Mutations in an antibody Fv against a Brochothrix DUF3139 protein

The target is a DUF3139 domain-containing protein from Brochothrix: MDNKIKVSVLIMLMVLSYLYFFKFHEYEAMKEINRTIVKQGLHRNDILRQTKLKKDRNRDVYYSEIIFKDDVNTVYTYFYSHSRKAVPFQISITSFNSKNKSPKHSSIYDIKKSLLNNDILY

The starting Fv, numbered sequentially along its heavy (H:) and light (L:) chains: VH: QVQLVQSGAEVKKPGSSVKVSCKASGGTLTGYEVSWVRQAPGQGLEYLGWIYPLLDSIKYNEKFKGRVTITADKSTSTAYMELSSLRSEDTAVYYCARTYESPLFGDVDYYWGQGTMVTVSS VL: DVVMTQSPLSLPVTLGQPASISCRSSQSLVDDDGDNLLYWFQQRPGQSPRRLIYKGSNRASGVPDRFSGSGSGTDFTLKISRVEAEDVGVYYCMQDLKNPYTFGQGTKLEIK

Computed backbone of the complex, before any changes:
């Protein structure tokens, strides 16, 4: 086997492994965020706007921001972390209302009740 | 309206420690980044670190080489900054600041505490 | 650390006249989304700082429209179109792209 071919195969395997790692984590993050939205009693048809999935390297999380059609003055931020597998979970949610009013959809304790009776602390 | 209320002024001896508190009144610290900044008399602003309590994420300015410890108590909406091995050059006003930024709203929440004077003298 | 350099450090201005403060960073402040992570703060005498401008050019809520920010990459400018007496204080630029967050030295604005 030519040494140039061996080096090229090694480089290709490293690139494929890198792509697989990132795609798997992105897929898992989106899956769990969508599952959480459903558990909140919401559907993708209820979404007015949503940012694409972003990675915050400083906080080591993936996140997406969502505005729902029935709560247009509130931004909900869904955080997902692979490295935070301690009970209660990988998903954290917060909200910001531009009129200083309570969010229409609970972003903290209702998810705690919805996902598991005692596993999720907002 | 949200206010960040800090603990009172302190006079400390070199080599001791100080712990400054920052309590959110009329709001919460959950879902917000809380930063600590100091200002020596007649000088500019210097960053110490931040905490994001929702995610238990913390970053420090390495200039302080482990002398600074930042914590938060989500149940009391209070953040803390402890600075150890105090020196005379640590004499400063210490500020906490709460910040929120949303790509979807663009409006940024950036409230500062009233400041806490820490005086280090023999 | 990202070094933030302001000029001038002292800025005496006649009431009603424009003022301009420059901030230069030792490296680009553009993030992965194309935003300039550069902020301007005002500190009036004896008060806590207050944010004026976020992400290079966006005026924070409640900030008068006579304040504007411009620039990109490494060079940024804060402008006050007509200086008022309440504008006296020290102005700081800050970056939050890289840890630690760093401030410029400050520009003291005074009325002549």
């Amino acid at each position: 086997m030519d040494n140039k071919i061996k080096v090229s195969v090694l480089i290709m395997l490293m690139v494929l492994s890198y792509l697989y790692f990132f795609k798997f984590h992105e897929y898992e993050a989106m899956k769990e965020i969508n599952r959480t939205i459903v558990k909140q009693g919401l559907h993708r048809n209820d979404i007015l706007r949503q940012t694409k999935l972003k990675k915050d390297r400083n906080r080591d999380v993936y996140y997406s921001e969502i505005i729902f059609k029935d709560d247009v003055n509130t931004v909900y931020t869904y955080f997902y972390s692979h490295s935070r597998k301690a009970v209660p979970f990988q998903i954290s949610i917060t909200s910001f209302n531009s009129k200083n009013k309570s969010p229409k959809h609970s972003s903290i304790y209702d998810i705690k009740k919805s996902l598991l009776n005692n596993d999720i602390l907002y | 309206q949200v206010q960040l209320v800090q603990s009172g002024a302190e006079v400390k001896k070199p080599g001791s420690s100080v712990k400054v508190s920052c309590k959110a009144s009329g709001g919460t610290l959950t879902g917000y980044e809380v930063s600590w900044v100091r200002q020596a008399p007649g000088q500019g602003l210097e960053y110490l670190g931040w905490i994001y309590p929702l995610l238990d994420s913390i970053k420090y300015n390495e200039k302080f080489k482990g002398r600074v410890t930042i914590t938060a108590d989500k149940s009391t909406s209070t953040a803390y900054m402890e600075l150890s091995s105090l020196r005379s050059e640590d004499t400063a006003v210490y500020y906490c600041a709460r910040t929120y930024e949303s790509p979807l709203f663009g409006d940024v929440d950036y409230y500062w505490g009233q400041g806490t004077m820490v005086t280090v003298s023999s | 650390d990202v070094v933030m350099t302001q000029s001038p450090l002292s800025l005496p201005v006649t009431l009603g006249q424009p003022a301009s403060i420059s901030c230069r960073s030792s490296q680009s402040l553009v993030d992965d989304d194309g935003d300039n992570l550069l902020y301007w703060f005002q500190q009036r005498p004896g008060q806590s700082p207050r944010r004026l401008i976020y992400k290079g050019s966006n005026r924070a809520s409640g900030v008068p429209d006579r304040f504007s920010g411009s620039g990109s990459g490494t060079d940024f400018t804060l402008k006050i179109s007509r200086v008022e007496a309440e504008d006296v204080g020290v102005y700081y630029c800050m970056q939050d792209l890289k840890n630690p967050y760093t401030f410029g030295q400050g520009t003291k604005l005074e009325i002549k």

All structures and outcomes described here are computed predictions, and none has been measured.

Mutant 1. H:Thr30→Ile changes a CDR-H1 residue that has no consistent contact with the target. Predicted binding is essentially unchanged, and the starting design remains the template. The isoleucine finds no steady partner either, which probably explains the indifference, although H:Leu55 picks up a contact with target Val87.

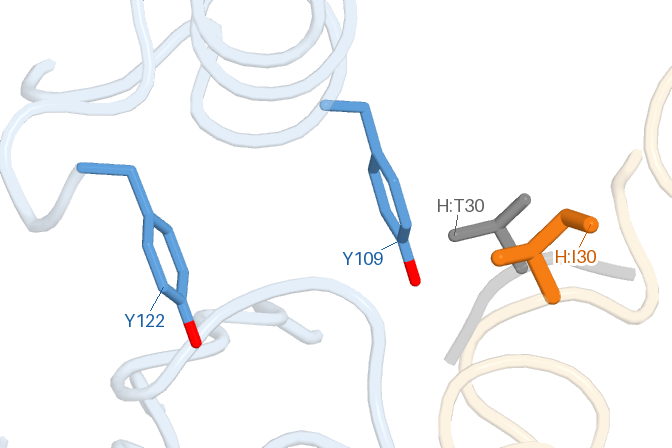
H:Thr30→Ile with target Tyr109 and Tyr122, showing the old side chain in gray, the new one in orange and target residues in blue. Only one of the repeated predictions is pictured each time, with dashes for its possible hydrogen bonds; some don't hold up in repeat predictions, and the text doesn't count them.

Mutant 2. H:Thr30→Ile is now combined with H:Leu55→Phe and H:Pro103→Ala. In CDR-H2, H:Leu55 lies against target Arg59, Val61 and Phe79 and makes a backbone hydrogen bond to Arg84; in CDR-H3, H:Pro103 rests on target Glu65. Predicted affinity is higher, and all three mutations enter the template. H:Ile30 reaches target Ile120 and Tyr122, while H:Phe55 keeps the leucine's packing partners, adds Val87 and loses the Arg84 bond. H:Ala103 and H:Leu104 both form backbone hydrogen bonds to target Glu65, plausibly because removing proline frees an amide NH. Nearby, H:Tyr52 trades target Phe79 for a hydrogen bond to Arg59, and H:Leu54 eases off target Ser92 and Thr94. No single mutation can be given the credit.

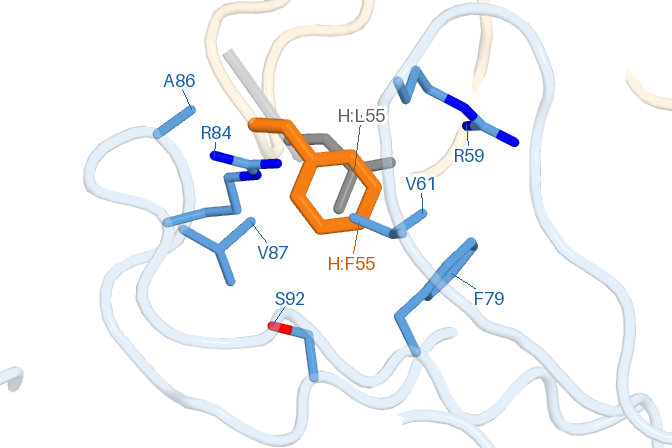
H:Leu55→Phe among target Arg59, Val61, Phe79, Arg84 and Val87.

Mutant 3. H:Glu33→Tyr replaces a CDR-H1 carboxylate that has no regular partner on the target. The mutation is expected to help, and it is carried forward. The tyrosine lies against target Arg59 and hydrogen-bonds to it, while H:Leu54 loosens from target Phe79. An aromatic ring with a polar tip suits arginine's flat guanidinium group, and that pairing likely accounts for the gain.

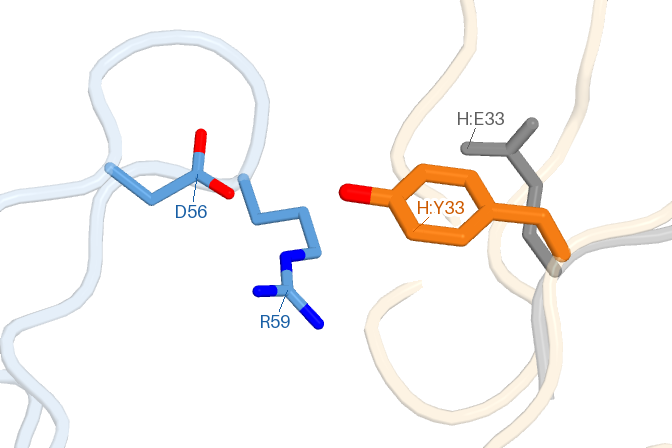
H:Glu33→Tyr beside target Asp56 and Arg59.

Mutant 4. H:Ser102→His alters a CDR-H3 residue that hydrogen-bonds to target Glu65. Predicted affinity decreases, so the serine stays. The histidine touches target Phe96 but makes no bond to Glu65. A small hydroxyl seems well placed for that carboxylate, and the new ring contact apparently does not repay its loss.

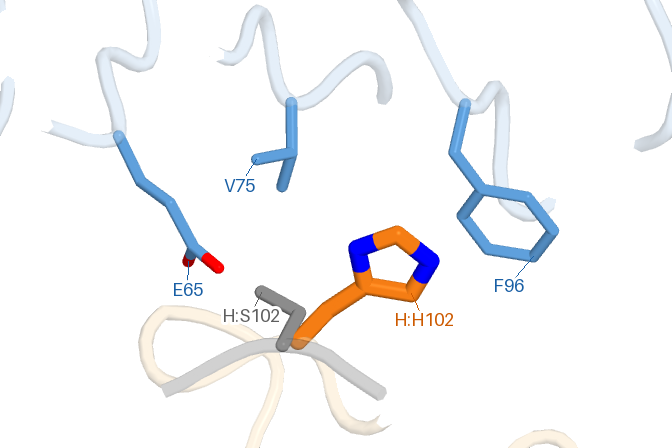
H:Ser102→His with target Glu65, Val75 and Phe96.

Mutant 5. H:Val108→Ala trims a CDR-H3 side chain that makes no persistent target contact in this template. Predicted affinity is about the same, and the valine is retained. Alanine also stays clear of the target. Elsewhere H:Leu54 regains target Phe79 and H:Phe55 loses target Ser92, shifts that seem to matter little on balance.

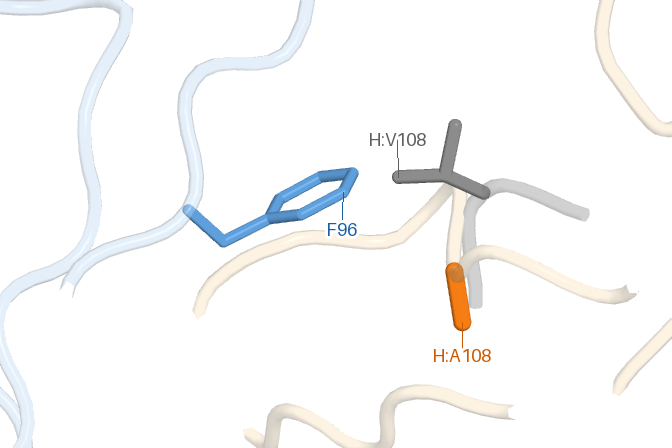
H:Val108→Ala near target Phe96.

Mutant 6. H:Tyr52→Leu, H:Tyr100→Leu and H:Leu104→Val are made together. H:Tyr52 leans on and hydrogen-bonds to target Arg59, and H:Tyr100 in CDR-H3 touches target Phe96. H:Leu104 sits among target Arg49, Thr51, Glu65, Ile66 and Ile67, with backbone hydrogen bonds to Arg49 and Glu65. This mutant is expected to be a much weaker binder and is set aside. It has no reliable modelled placement, so new contacts cannot be read. Shrinking these side chains probably removes too much packing, but their shares cannot be separated.

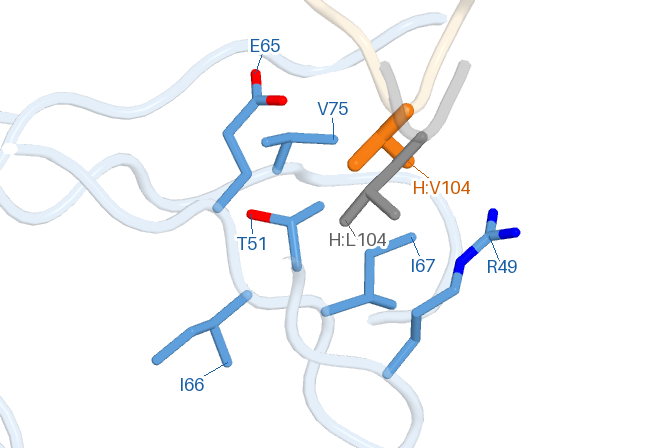
H:Leu104→Val with target Arg49, Thr51, Glu65, Ile66, Ile67 and Val75.

Mutant 7. H:Phe55→Ala removes the ring that covers target Arg59, Val61, Phe79 and Ser92 in the template. Predicted binding is sharply reduced, and the phenylalanine is kept. The modelled complex is too uncertain to interpret, but a methyl group presumably cannot cover this largely nonpolar patch. As a single mutation, it shows that the position matters, though not whether phenylalanine is better than the original leucine.

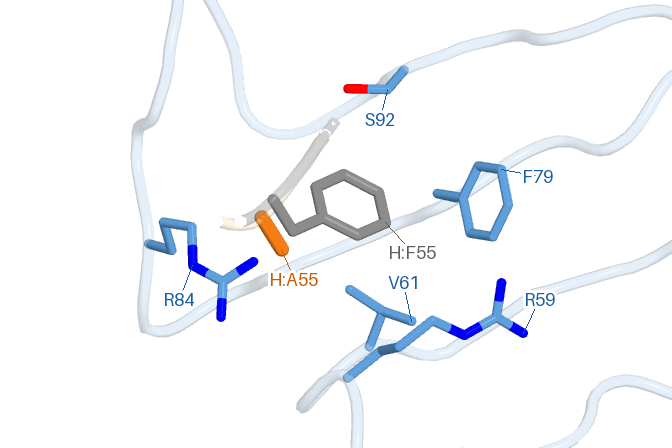
H:Phe55→Ala laid onto the template's pose, with target Arg59, Val61, Phe79, Arg84 and Ser92.

Mutant 8. H:Leu54→Val shortens a CDR-H2 residue that only grazes target Phe79, Ser92 and Thr94. Predicted affinity is lower, so the template stands. The valine still brushes target Ser92 and Thr94, and H:Tyr52 gains contact with target Phe79. These small changes do not explain the loss; perhaps a β-branched residue suits the loop less well.

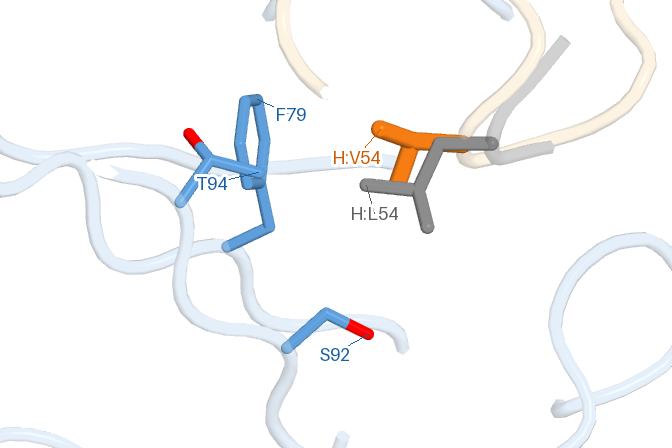
H:Leu54→Val facing target Phe79, Ser92 and Thr94.

Mutant 9. H:Gly31→Thr comes with H:Tyr52→Arg and H:Leu104→Phe. The CDR-H1 glycine scarcely reaches target Thr94, the tyrosine engages target Arg59, and the leucine occupies the site around target Thr51 and Ile67. Predicted affinity decreases steeply, and none of the mutations is kept. No dependable binding geometry emerges. An arginine beside target Arg59 could be repelled, and phenylalanine may crowd the leucine's site, but neither effect is isolated from the other or from the loss of glycine.

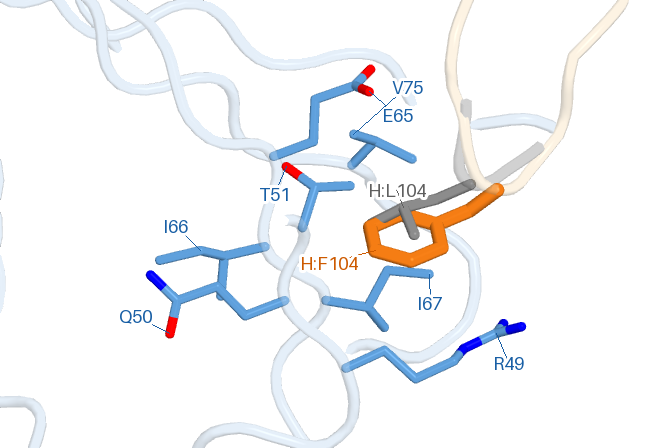
H:Leu104→Phe amid target Arg49, Gln50, Thr51, Glu65, Ile66, Ile67 and Val75.

Mutant 10. H:Tyr52→Val, on its own, replaces the CDR-H2 ring that contacts and hydrogen-bonds to target Arg59. It is expected to hurt considerably, and the tyrosine stays. Valine still touches target Arg59 but cannot make the bond, and H:Phe55 loses target Ser92. New hydrogen bonds from H:Tyr33 to target Asn58 and from H:Tyr100 to target Thr77 do not compensate. The broad aromatic face is probably what counts, covering the arginine and perhaps supporting its own loop.

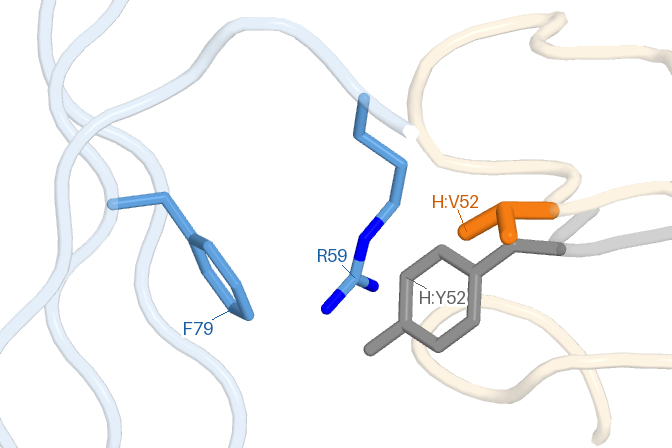
H:Tyr52→Val next to target Arg59 and Phe79.

Mutant 11. Here the mutations are H:Phe55→Ile, H:Tyr100→Phe and H:Ser102→Asp. The old residues respectively cover the patch around target Val61 and Phe79, touch Phe96 and hydrogen-bond to Glu65. Predicted affinity is far lower, leaving the template as it is. The Fv cannot be positioned with confidence. Aspartate would bring a negative charge close to target Glu65, and isoleucine lacks the reach of the ring; either could contribute, as could the missing tyrosine hydroxyl.

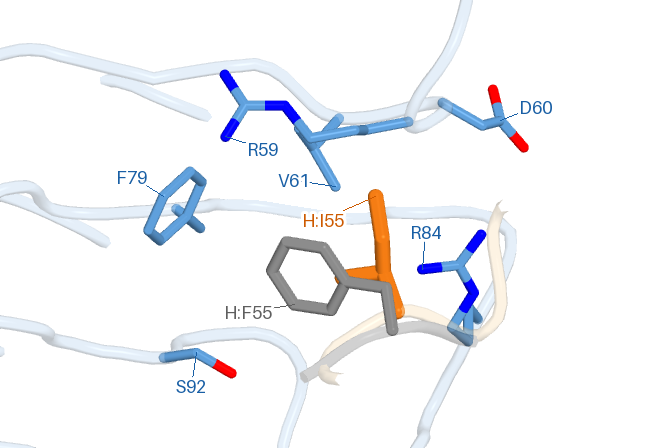
H:Phe55→Ile superposed on the template's pose, with target Arg59, Val61, Phe79 and Ser92.

Mutant 12. H:Ser57→Gln lengthens a CDR-H2 residue that sits against target Arg59. Predicted binding is reduced, and the serine is retained. Glutamine keeps that contact and adds a hydrogen bond to the arginine's backbone, so the contacts alone do not account for the result. Ordering and desolvating a longer polar side chain may cost more than the bond returns.

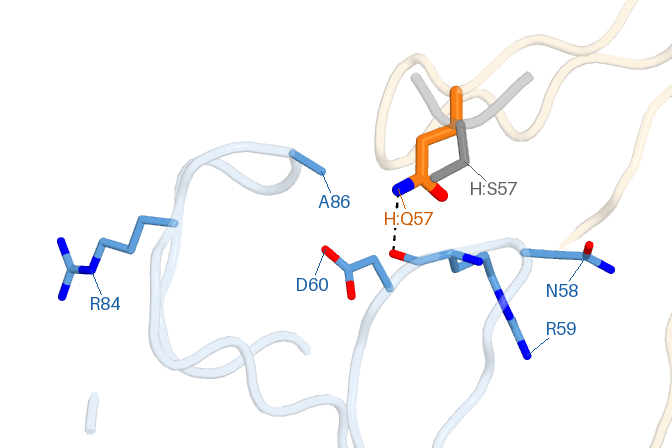
H:Ser57→Gln with target Asn58, Arg59, Asp60, Arg84 and Ala86.

Mutant 13. H:Gly106→Ile adds a branched side chain at a CDR-H3 position with no lasting target contact. Predicted affinity increases, and this mutant becomes the template. The isoleucine does not steadily engage the target either. Instead, H:Tyr100 gains hydrogen bonds to target Thr77 and Thr94 and a contact with Ser95, while H:Tyr52 loses its hydrogen bond to target Arg59. The benefit looks indirect: replacing a flexible glycine may favor a loop shape that seats H:Tyr100 better.

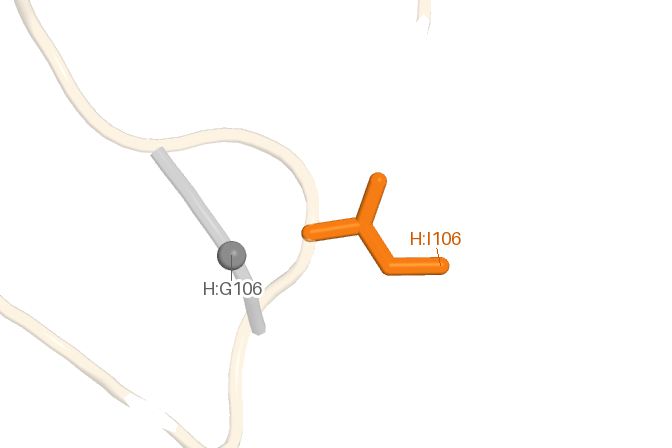
H:Gly106→Ile, with no target residue near enough to be drawn.

Mutant 14. H:Ser57→Asp, H:Glu101→Asp and H:Leu104→Asn are combined. The serine touches target Arg59, and the CDR-H3 glutamate forms a salt bridge with that arginine while lying near the like-charged target Asp56. The leucine nestles against target Arg49, Thr51, Glu65, Ile66, Ile67 and Val75. The result is expected to be a far weaker binder and is not taken forward. Without a trustworthy pose, the cause is uncertain. Polar asparagine is probably a poor substitute against target Ile67 and Val75, and the shorter H:Asp101 may not reach the arginine.

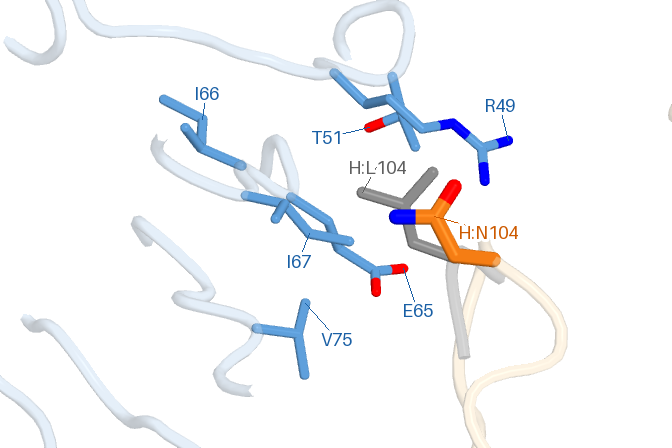
H:Leu104→Asn laid onto the template's pose, with target Arg49, Thr51, Glu65, Ile66, Ile67 and Val75.

Mutant 15. H:Phe105→Ile replaces a CDR-H3 ring spread across target Ile67, Asn73, Thr74, Val75, Phe96 and Ser98. Predicted binding is about unchanged, and the template keeps phenylalanine. Isoleucine holds none of those contacts consistently, so the contacts do not explain the outcome. The ring may contribute less than its footprint suggests.

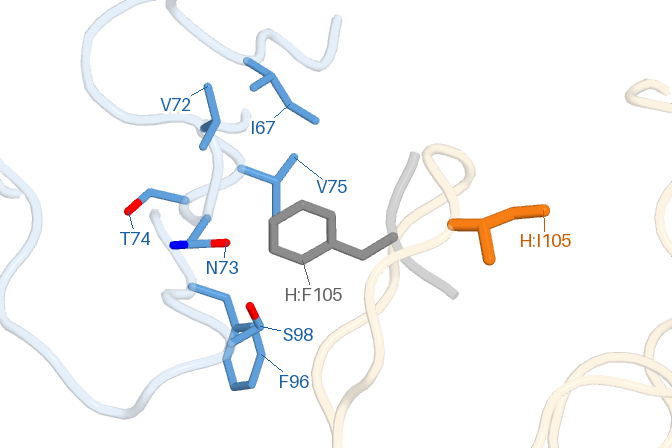
H:Phe105→Ile with target Ile67, Val72, Asn73, Thr74, Val75, Phe96 and Ser98.

The best design overall is mutant 13, carrying H:Thr30→Ile, H:Glu33→Tyr, H:Leu55→Phe, H:Pro103→Ala and H:Gly106→Ile. Its predicted affinity is far higher than that of the starting Fv, and its interface is modelled with moderate confidence.

Its sequence is: VH: QVQLVQSGAEVKKPGSSVKVSCKASGGTLIGYYVSWVRQAPGQGLEYLGWIYPLFDSIKYNEKFKGRVTITADKSTSTAYMELSSLRSEDTAVYYCARTYESALFIDVDYYWGQGTMVTVSS VL: DVVMTQSPLSLPVTLGQPASISCRSSQSLVDDDGDNLLYWFQQRPGQSPRRLIYKGSNRASGVPDRFSGSGSGTDFTLKISRVEAEDVGVYYCMQDLKNPYTFGQGTKLEIK

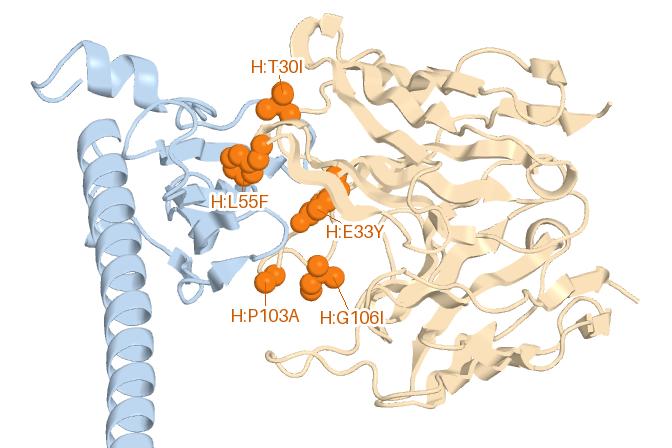
The whole final complex, with the target in pale blue, the Fv in pale orange and side chains that differ from the start as orange spheres.

The predictions favor a binder that surrounds target Arg59 with aromatic side chains. H:Tyr33, H:Tyr52 and H:Phe55 each have support from a single mutation, and the last also covers target Val61 and Phe79. At H:Tyr52 the ring seems more important than the hydrogen bond, which the best design lacks. Salt bridges from H:Glu101 to target Arg59 and from L:Asp33 to target Lys54 are present, but neither is tested alone.

Along the target's strands, the favored arrangement offers Glu65 a small hydrogen-bond donor, H:Ser102, together with the backbone of H:Ala103. H:Tyr100 reaches target Thr77, Thr94 and Phe96, apparently helped by isoleucine rather than glycine at H:106. A medium-sized aliphatic residue, H:Leu104, appears to suit the site by target Ile67 and Val75, although it is only ever replaced alongside other mutations. Isoleucine at H:105 and alanine at H:108 are tolerated in the templates where they are tried.

The predictions argue against small side chains at H:52 and H:55, valine at H:54, glutamine at H:57 and histidine at H:102. Less certainly, they also disfavor like charges beside target Arg59 or Glu65.